# Mutating a nanobody against a Bacillota cupin

The target was a cupin from Bacillota.

Target sequence: MKKFVFKDYFHEPEGKISKRMLSKSDNVIAFVLNIAKGEILPGHTHLTSTLFLQVMEGNAKVITDGNETSLQVGELMQVEGPESLQVINCGEEVLRLFVTISPMGSEAFATDANV

Starting nanobody sequence: EVQLVESGGGLVQPGRSLTLSCAASGFTVSSSDMGWYRQAPGKQRELVAAIGSGRIIYADSVKGRFTISRDNAKNSIYLQMNSLRPEDTALYYCAREEARTPYSSTLYWGQGTQVTVSS

The predicted pose of the binder on its target:
Amino acid sequence: MKKFVFKDYFHEPEGKISKRMLSKSDNVIAFVLNIAKGEILPGHTHLTSTLFLQVMEGNAKVITDGNETSLQVGELMQVEGPESLQVINCGEEVLRLFVTISPMGSEAFATDANV
Amino acid sequence: EVQLVESGGGLVQPGRSLTLSCAASGFTVSSSDMGWYRQAPGKQRELVAAIGSGRIIYADSVKGRFTISRDNAKNSIYLQMNSLRPEDTALYYCAREEARTPYSSTLYWGQGTQVTVSS
Repeated sequence: MKKFVFKDYFHEPEGKISKRMLSKSDNVIAFVLNIAKGEILPGHTHLTSTLFLQVMEGNAKVITDGNETSLQVGELMQVEGPESLQVINCGEEVLRLFVTISPMGSEAFATDANV
Repeated sequence: EVQLVESGGGLVQPGRSLTLSCAASGFTVSSSDMGWYRQAPGKQRELVAAIGSGRIIYADSVKGRFTISRDNAKNSIYLQMNSLRPEDTALYYCAREEARTPYSSTLYWGQGTQVTVSS
């Protein structure tokens, strides 16, 4: 068993986006995305995975296969991997997203990053 | 250089079967998520089937009729298409998903192979 505190993964983006891994395994990866005000996670897919996205702080505009949905604190979104996923920080603060991807798919998605 | 070369398309009658092949070079098919997409005239390209390290995915419209498979020794993926219908008529593309960064991926496409299902 391992306990996490979300705020430990709230990183201030040095540029556009900061990704902080909580957990990595073949069956699931879990991480926080910290997206600077006005920035965008570009559209992409995860062909063989299912994703859950939860807003912990801020406000998101989420585009899946061209369909726009707002996502705010207290809301959770499930995305199937073949759907194109784009996330826009439409709020005035850093957007903090908790994300899980199951199964892991590419190992490139399972690493810390700053962009 | 990454290349995807599709083959096996053709003209077939409804109810018949066809096998599509995609030969890959410049990467190992076992290390990538791979898929078959199709595009009918005037429509957007859509996923038909995908195969990766985690699972196999099918579009609802083809479940039970189509089977995706991978042959690592031949560095190829296949699409077995049974019980073909006129609405399966499309240009079929082999695709590779490459995640070169921790936050995005890119799809790479072959040239496509035409499947026409008609009386």

All structures, and all verdicts on whether a mutation strengthened, weakened or maintained binding, came from computation rather than measurement.

Round 1. Y103I, in the binder's CDR3, was expected to enhance affinity. Tyr103 had rested against target Leu41 and Val115; isoleucine kept both and also reached target Lys19. A branched aliphatic side chain may have fitted these strand residues better than a flat ring. The mutation was carried forward, although binder Arg55 lost its hydrogen bond to target Thr50 and its salt bridge to target Glu80.

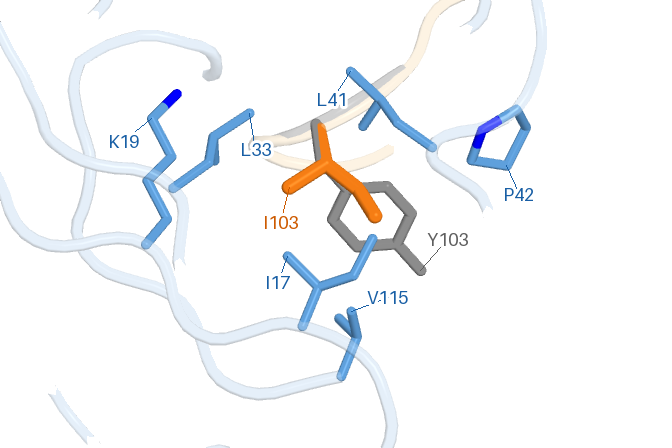
Y103I, with the old side chain in gray, the new one in orange, and target residues including Lys19, Leu41 and Val115 in blue. The close-ups each come from a single predicted structure, whose polar contacts are dashed; the discussion ignores those that don't recur across predictions.

Round 2. The CDR3 mutation E97F was expected to reduce affinity and was dropped. Glu97 had hydrogen-bonded to target Thr45 and the backbone of target Leu47. Phenylalanine still lay along that loop and reached target Phe109, but its ring could not form those bonds, which probably mattered more than the added packing.

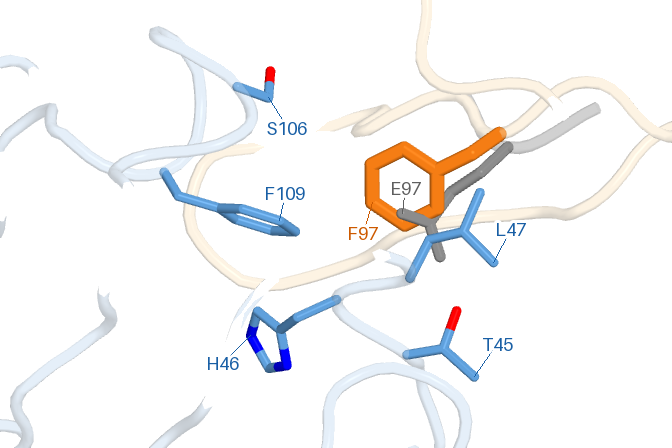
E97F beside target Thr45, His46, Leu47 and Phe109.

Round 3. R55K, in CDR2, left predicted affinity about the same. Lysine preserved the positive charge and the hydrogen bond to the backbone of target Thr48, while losing an apparently dispensable contact with target Pro103. The best design so far kept Arg55.

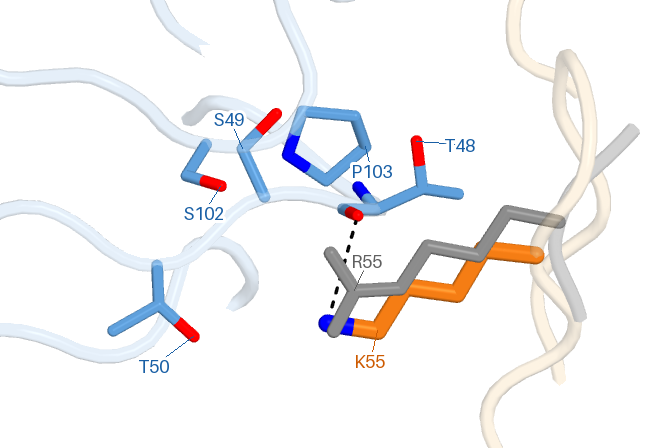
R55K near target Thr48, Thr50 and Pro103.

Round 4. Little change in affinity was expected from S104A in CDR3. Serine had only grazed target His44 and Phe109, whereas alanine settled against His44. Small gains and losses elsewhere may have evened out, and the mutation was not adopted.

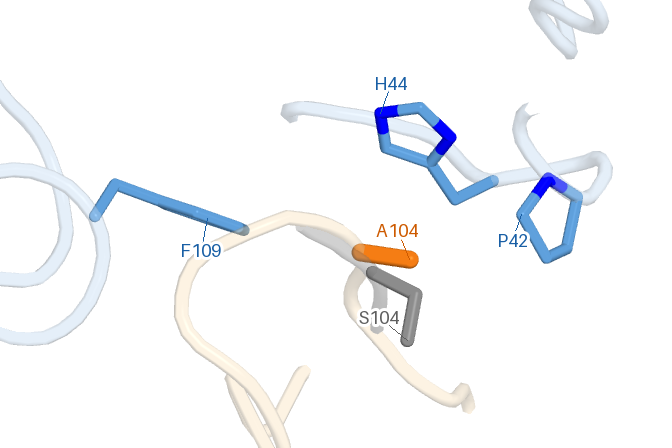
S104A with target Pro42, His44 and Phe109.

Round 5. G54R, in CDR2, was expected to enhance affinity. Glycine had made no lasting contact. Arginine formed a salt bridge with target Asp26, lay against target Pro103 and hydrogen-bonded to the backbone of target Gly105. Its length and positive charge seemed to recruit an unused acidic site, and it joined the best design so far.

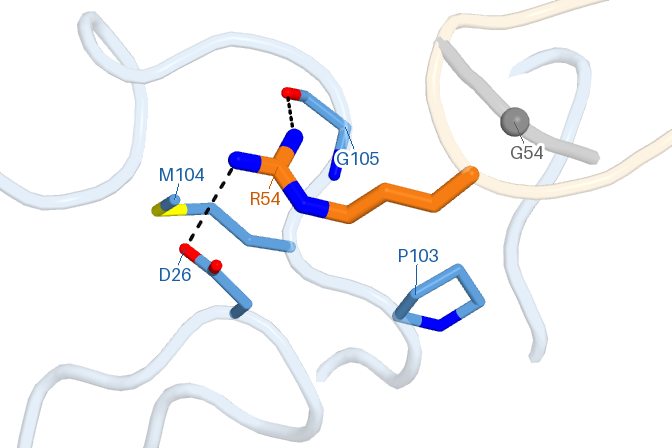
G54R with target Asp26, Pro103 and Gly105.

Round 6. With P102G in CDR3, affinity was expected to hold steady. Glycine gave up proline's contacts with target Thr111 and Ala113, but the hydrogen bond to target Lys19 survived, since it came from the binder's backbone. The ring appeared to be optional, though the binder retained Pro102.

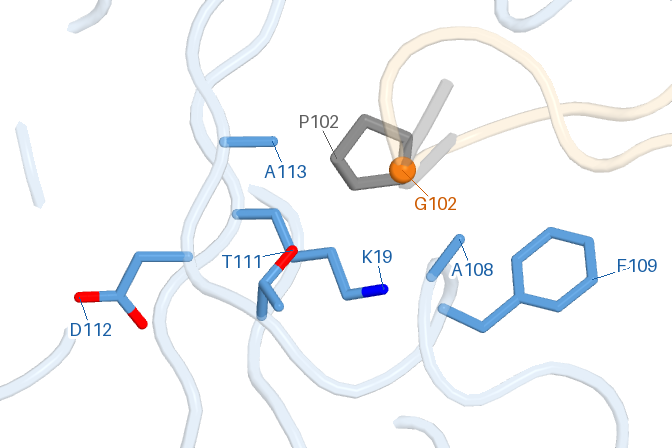
P102G near target Lys19, Thr111 and Ala113.

Round 7. Together, I51L and R55Y in CDR2 and E97A and I103Y in CDR3 were expected to reduce affinity greatly, and were discarded. The complex could not be modelled reliably, so no new contacts could explain the result. Removing the hydrogen-bonding side chains of binder Arg55 and Glu97 was a plausible but unproven cause.

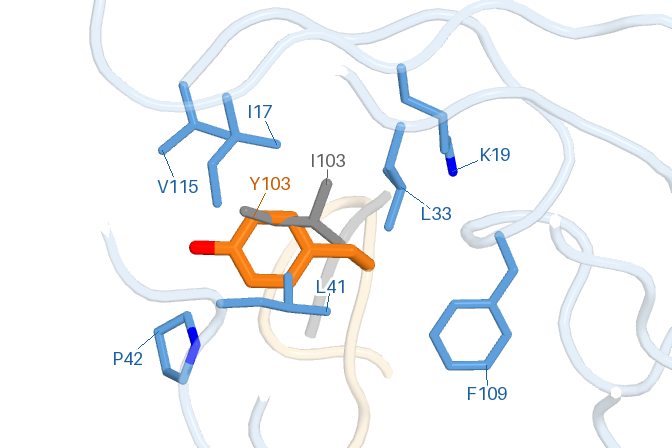
I103Y among target Ile17, Lys19, Leu41 and Val115.

Round 8. Combining I51S, R54E and I57L in CDR2 with E97S in CDR3 was expected to reduce affinity sharply. Binder Glu54 put a negative charge beside target Asp26, replacing a salt bridge with likely repulsion. Binder Ser97 touched target Leu47 but made none of glutamate's hydrogen bonds, and binder Asp33 lost hold of target Thr48. The set was rejected, with no single mutation isolated as the cause.

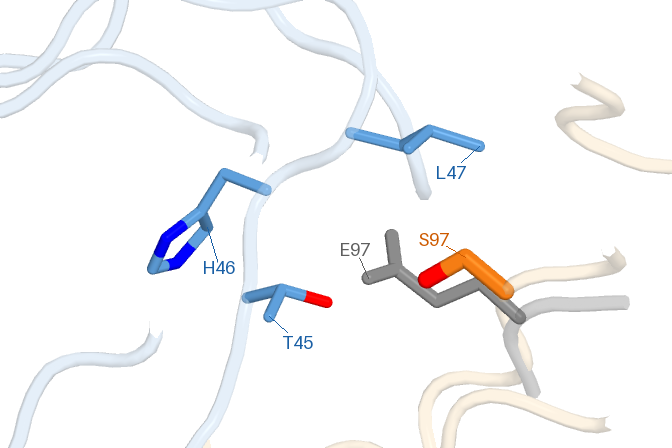
E97S beside target Thr45, His46 and Leu47.

Round 9. The CDR3 mutations A99P, T101N, P102G and S104V were jointly expected to enhance affinity, and all were carried forward. In the binder, Pro99 added target Ala108 to an existing contact with target Phe109, Asn101 reached target Val115, and Gly102 kept the backbone bond to target Lys19. Binder Val104 covered target Leu41 as well as His44, while binder Ile103 traded target Leu41 for Ala113. P102G alone had been neutral, so the benefit probably arose from the other mutations or from the combination.

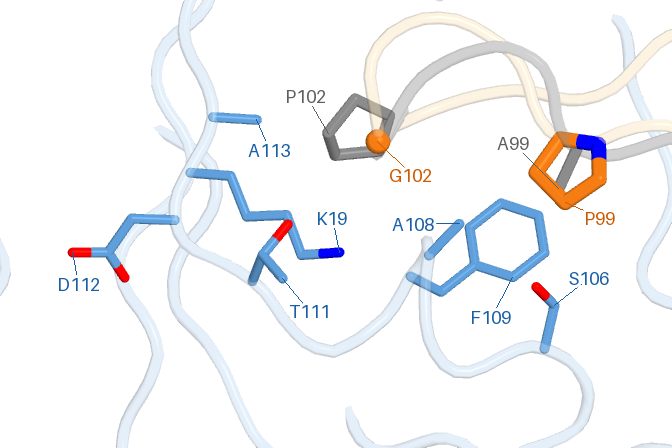
P102G and A99P with target Lys19, Ala108, Phe109 and Ala113.

Round 10. V104T was expected to preserve affinity. Threonine, shaped like valine but more polar, stayed against target His44 and lost target Leu41, suggesting that the latter contact counted for little alone. Valine remained in CDR3.

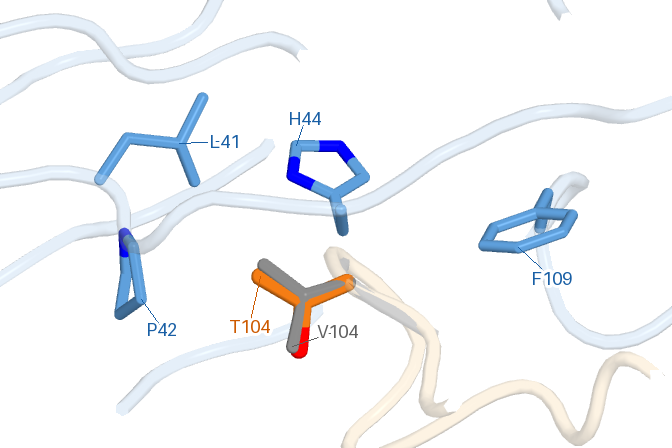
V104T near target Leu41 and His44.

Round 11. E97L was expected to reduce affinity and was set aside. Leucine maintained contact with target His46 and Leu47, but lost the hydrogen bonds to their backbones and to target Thr45. As with phenylalanine, hydrophobic contact seemed a poor substitute for polar bonds to this loop.

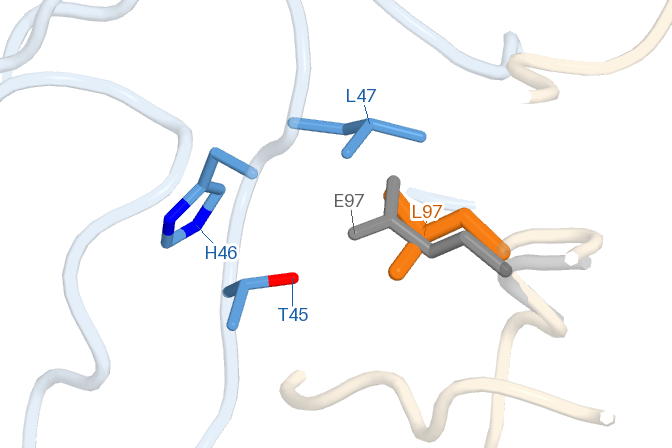
E97L alongside target Thr45, His46 and Leu47.

Round 12. Shortening a CDR3 side chain through I103V made no appreciable difference to predicted affinity. Valine held target Val115 but no longer reached target Ile17, Lys19 or Ala113. The contacts did not explain why this cost so little. The binder kept Ile103.

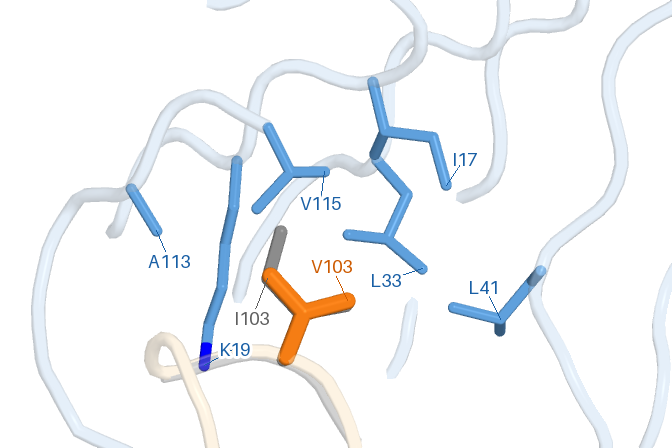
I103V among target Ile17, Lys19, Ala113 and Val115.

Round 13. G35F, in CDR1, was expected to reduce affinity severely and was not kept. Glycine had only brushed target Leu47. Phenylalanine pressed against that leucine, while binder Asp33 and Tyr37 lost contact with it and the binder's own Leu47 left target Pro82. The ring probably filled space that the target's leucine needed, shifting the fit.

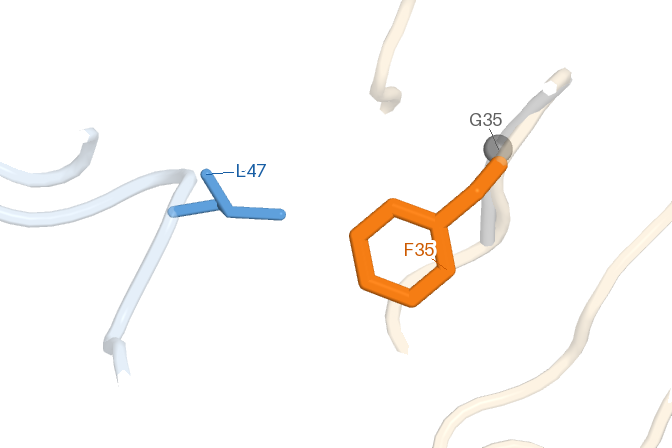
G35F beside target Leu47, with the old binder superimposed on the new pose.

Round 14. D33T in CDR1, with E97F, G102I and S105E in CDR3, was expected to reduce affinity substantially. Binder Thr33 lacked aspartate's hydrogen bond to target Thr48, and binder Phe97 lacked glutamate's bonds to the same loop. Binder Glu105 bonded to target Ser106 instead of the backbone of target Thr45. New contacts from binder Ile102 to target Thr111 and Ala113 apparently could not compensate, and the set was discarded.

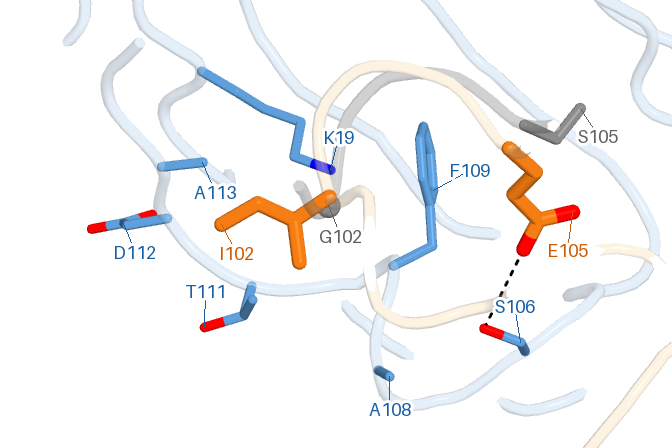
G102I and S105E with target Lys19, Ser106, Thr111 and Ala113.

Round 15. The CDR1 mutation D33Y was expected to reduce affinity. Tyrosine reached target Gly105 and Ser106, bonding to the former's backbone, but gave up the hydrogen bond to target Thr48 and the contact with target Leu47. Binder Arg55 also lost its bond to target Thr50. The compact aspartate seemed better suited here, and it stayed.

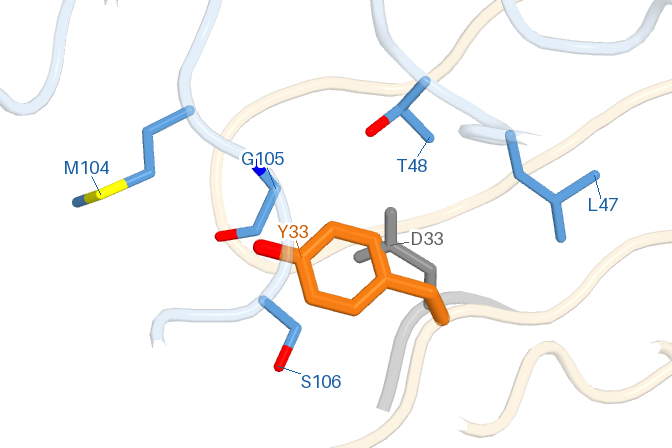
D33Y near target Leu47, Thr48, Gly105 and Ser106.

Round 16. P99L, in CDR3, was expected to reduce affinity, so proline was retained. Both side chains met target Ala108 and Phe109, leaving the difference unexplained by local packing. Binder Glu97 did lose its bond to the backbone of target His46, hinting that leucine disturbed the shape of CDR3.

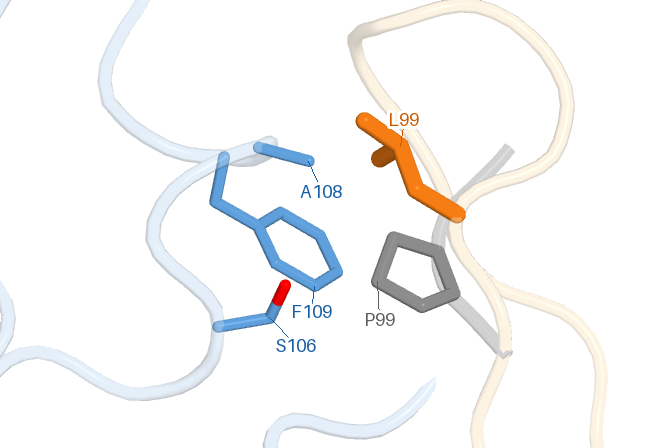
P99L beside target Ala108 and Phe109.

Round 17. S53D, R54K and R55G in CDR2, plus L107I in CDR3, were expected to reduce affinity markedly and were rejected. Binder Lys54 kept the salt bridge to target Asp26 but lost target Met104 and Gly105, while binder Asp53 found no stable partner. Binder Gly55 lost arginine's bond to target Thr50 and most of its packing, and binder Ile107 lost contact with target Leu47. These losses may have added up.

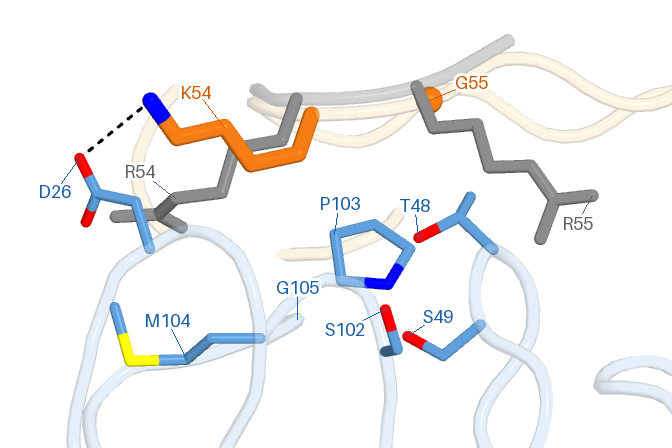
R54K and R55G with target Asp26, Thr48, Pro103 and Gly105.

Round 18. I51V and I57R in CDR2, with I103F and V104L in CDR3, were expected to reduce affinity greatly and were not adopted. Binder Arg57 gained a salt bridge to target Glu80, binder Phe103 spread further, to residues including target Leu33 and Asn114, and binder Leu104 added target Pro42. Binder Asn101 lost target Val115, but the mostly richer contacts did not explain the outcome. Crowding by larger side chains was one possibility.

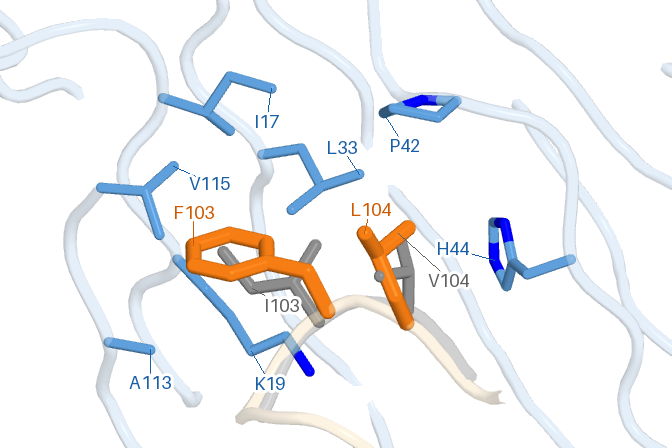
I103F and V104L among target Ile17, Lys19, Leu33, Pro42 and His44.

The best design overall came from round 9. It carried G54R, A99P, T101N, P102G, Y103I and S104V, which together were expected to enhance affinity greatly over the starting nanobody.

Final sequence: EVQLVESGGGLVQPGRSLTLSCAASGFTVSSSDMGWYRQAPGKQRELVAAIGSRRIIYADSVKGRFTISRDNAKNSIYLQMNSLRPEDTALYYCAREEPRNGIVSTLYWGQGTQVTVSS

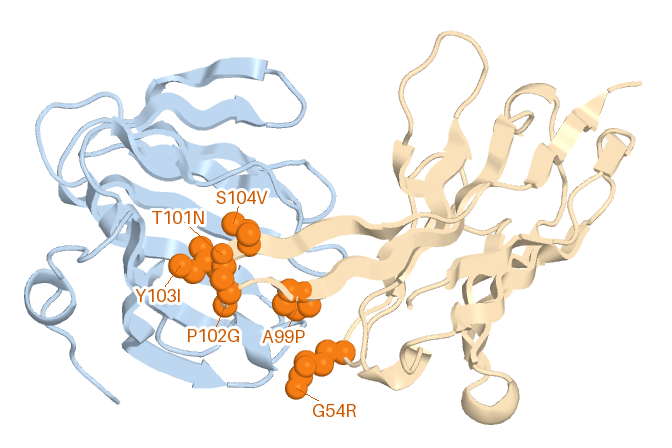
The final complex, with the target in pale blue, the binder in pale orange and side chains that differ from the start as orange spheres.

The predictions favored a polar grip on the target loop from Thr45 to Thr48, supplied by binder Asp33, Glu97 and Ser105. Target Leu47 appeared to need room at binder Gly35, with binder Tyr37, Ala50 and Leu107 around it. In CDR2, they favored arginine at position 54, facing target Asp26, and accepted arginine or lysine at 55. In CDR3, they favored proline over leucine at 99 and a modest branched aliphatic residue at 103, while accepting valine or threonine at 104 and glycine or proline at 102. They disfavored hydrophobic replacements for binder Glu97 and aromatic rings at binder positions 33 and 35. Less certainly, because these came in combinations, they argued against a negative charge at 54, glycine at 55 and extra bulk at 103 and 104.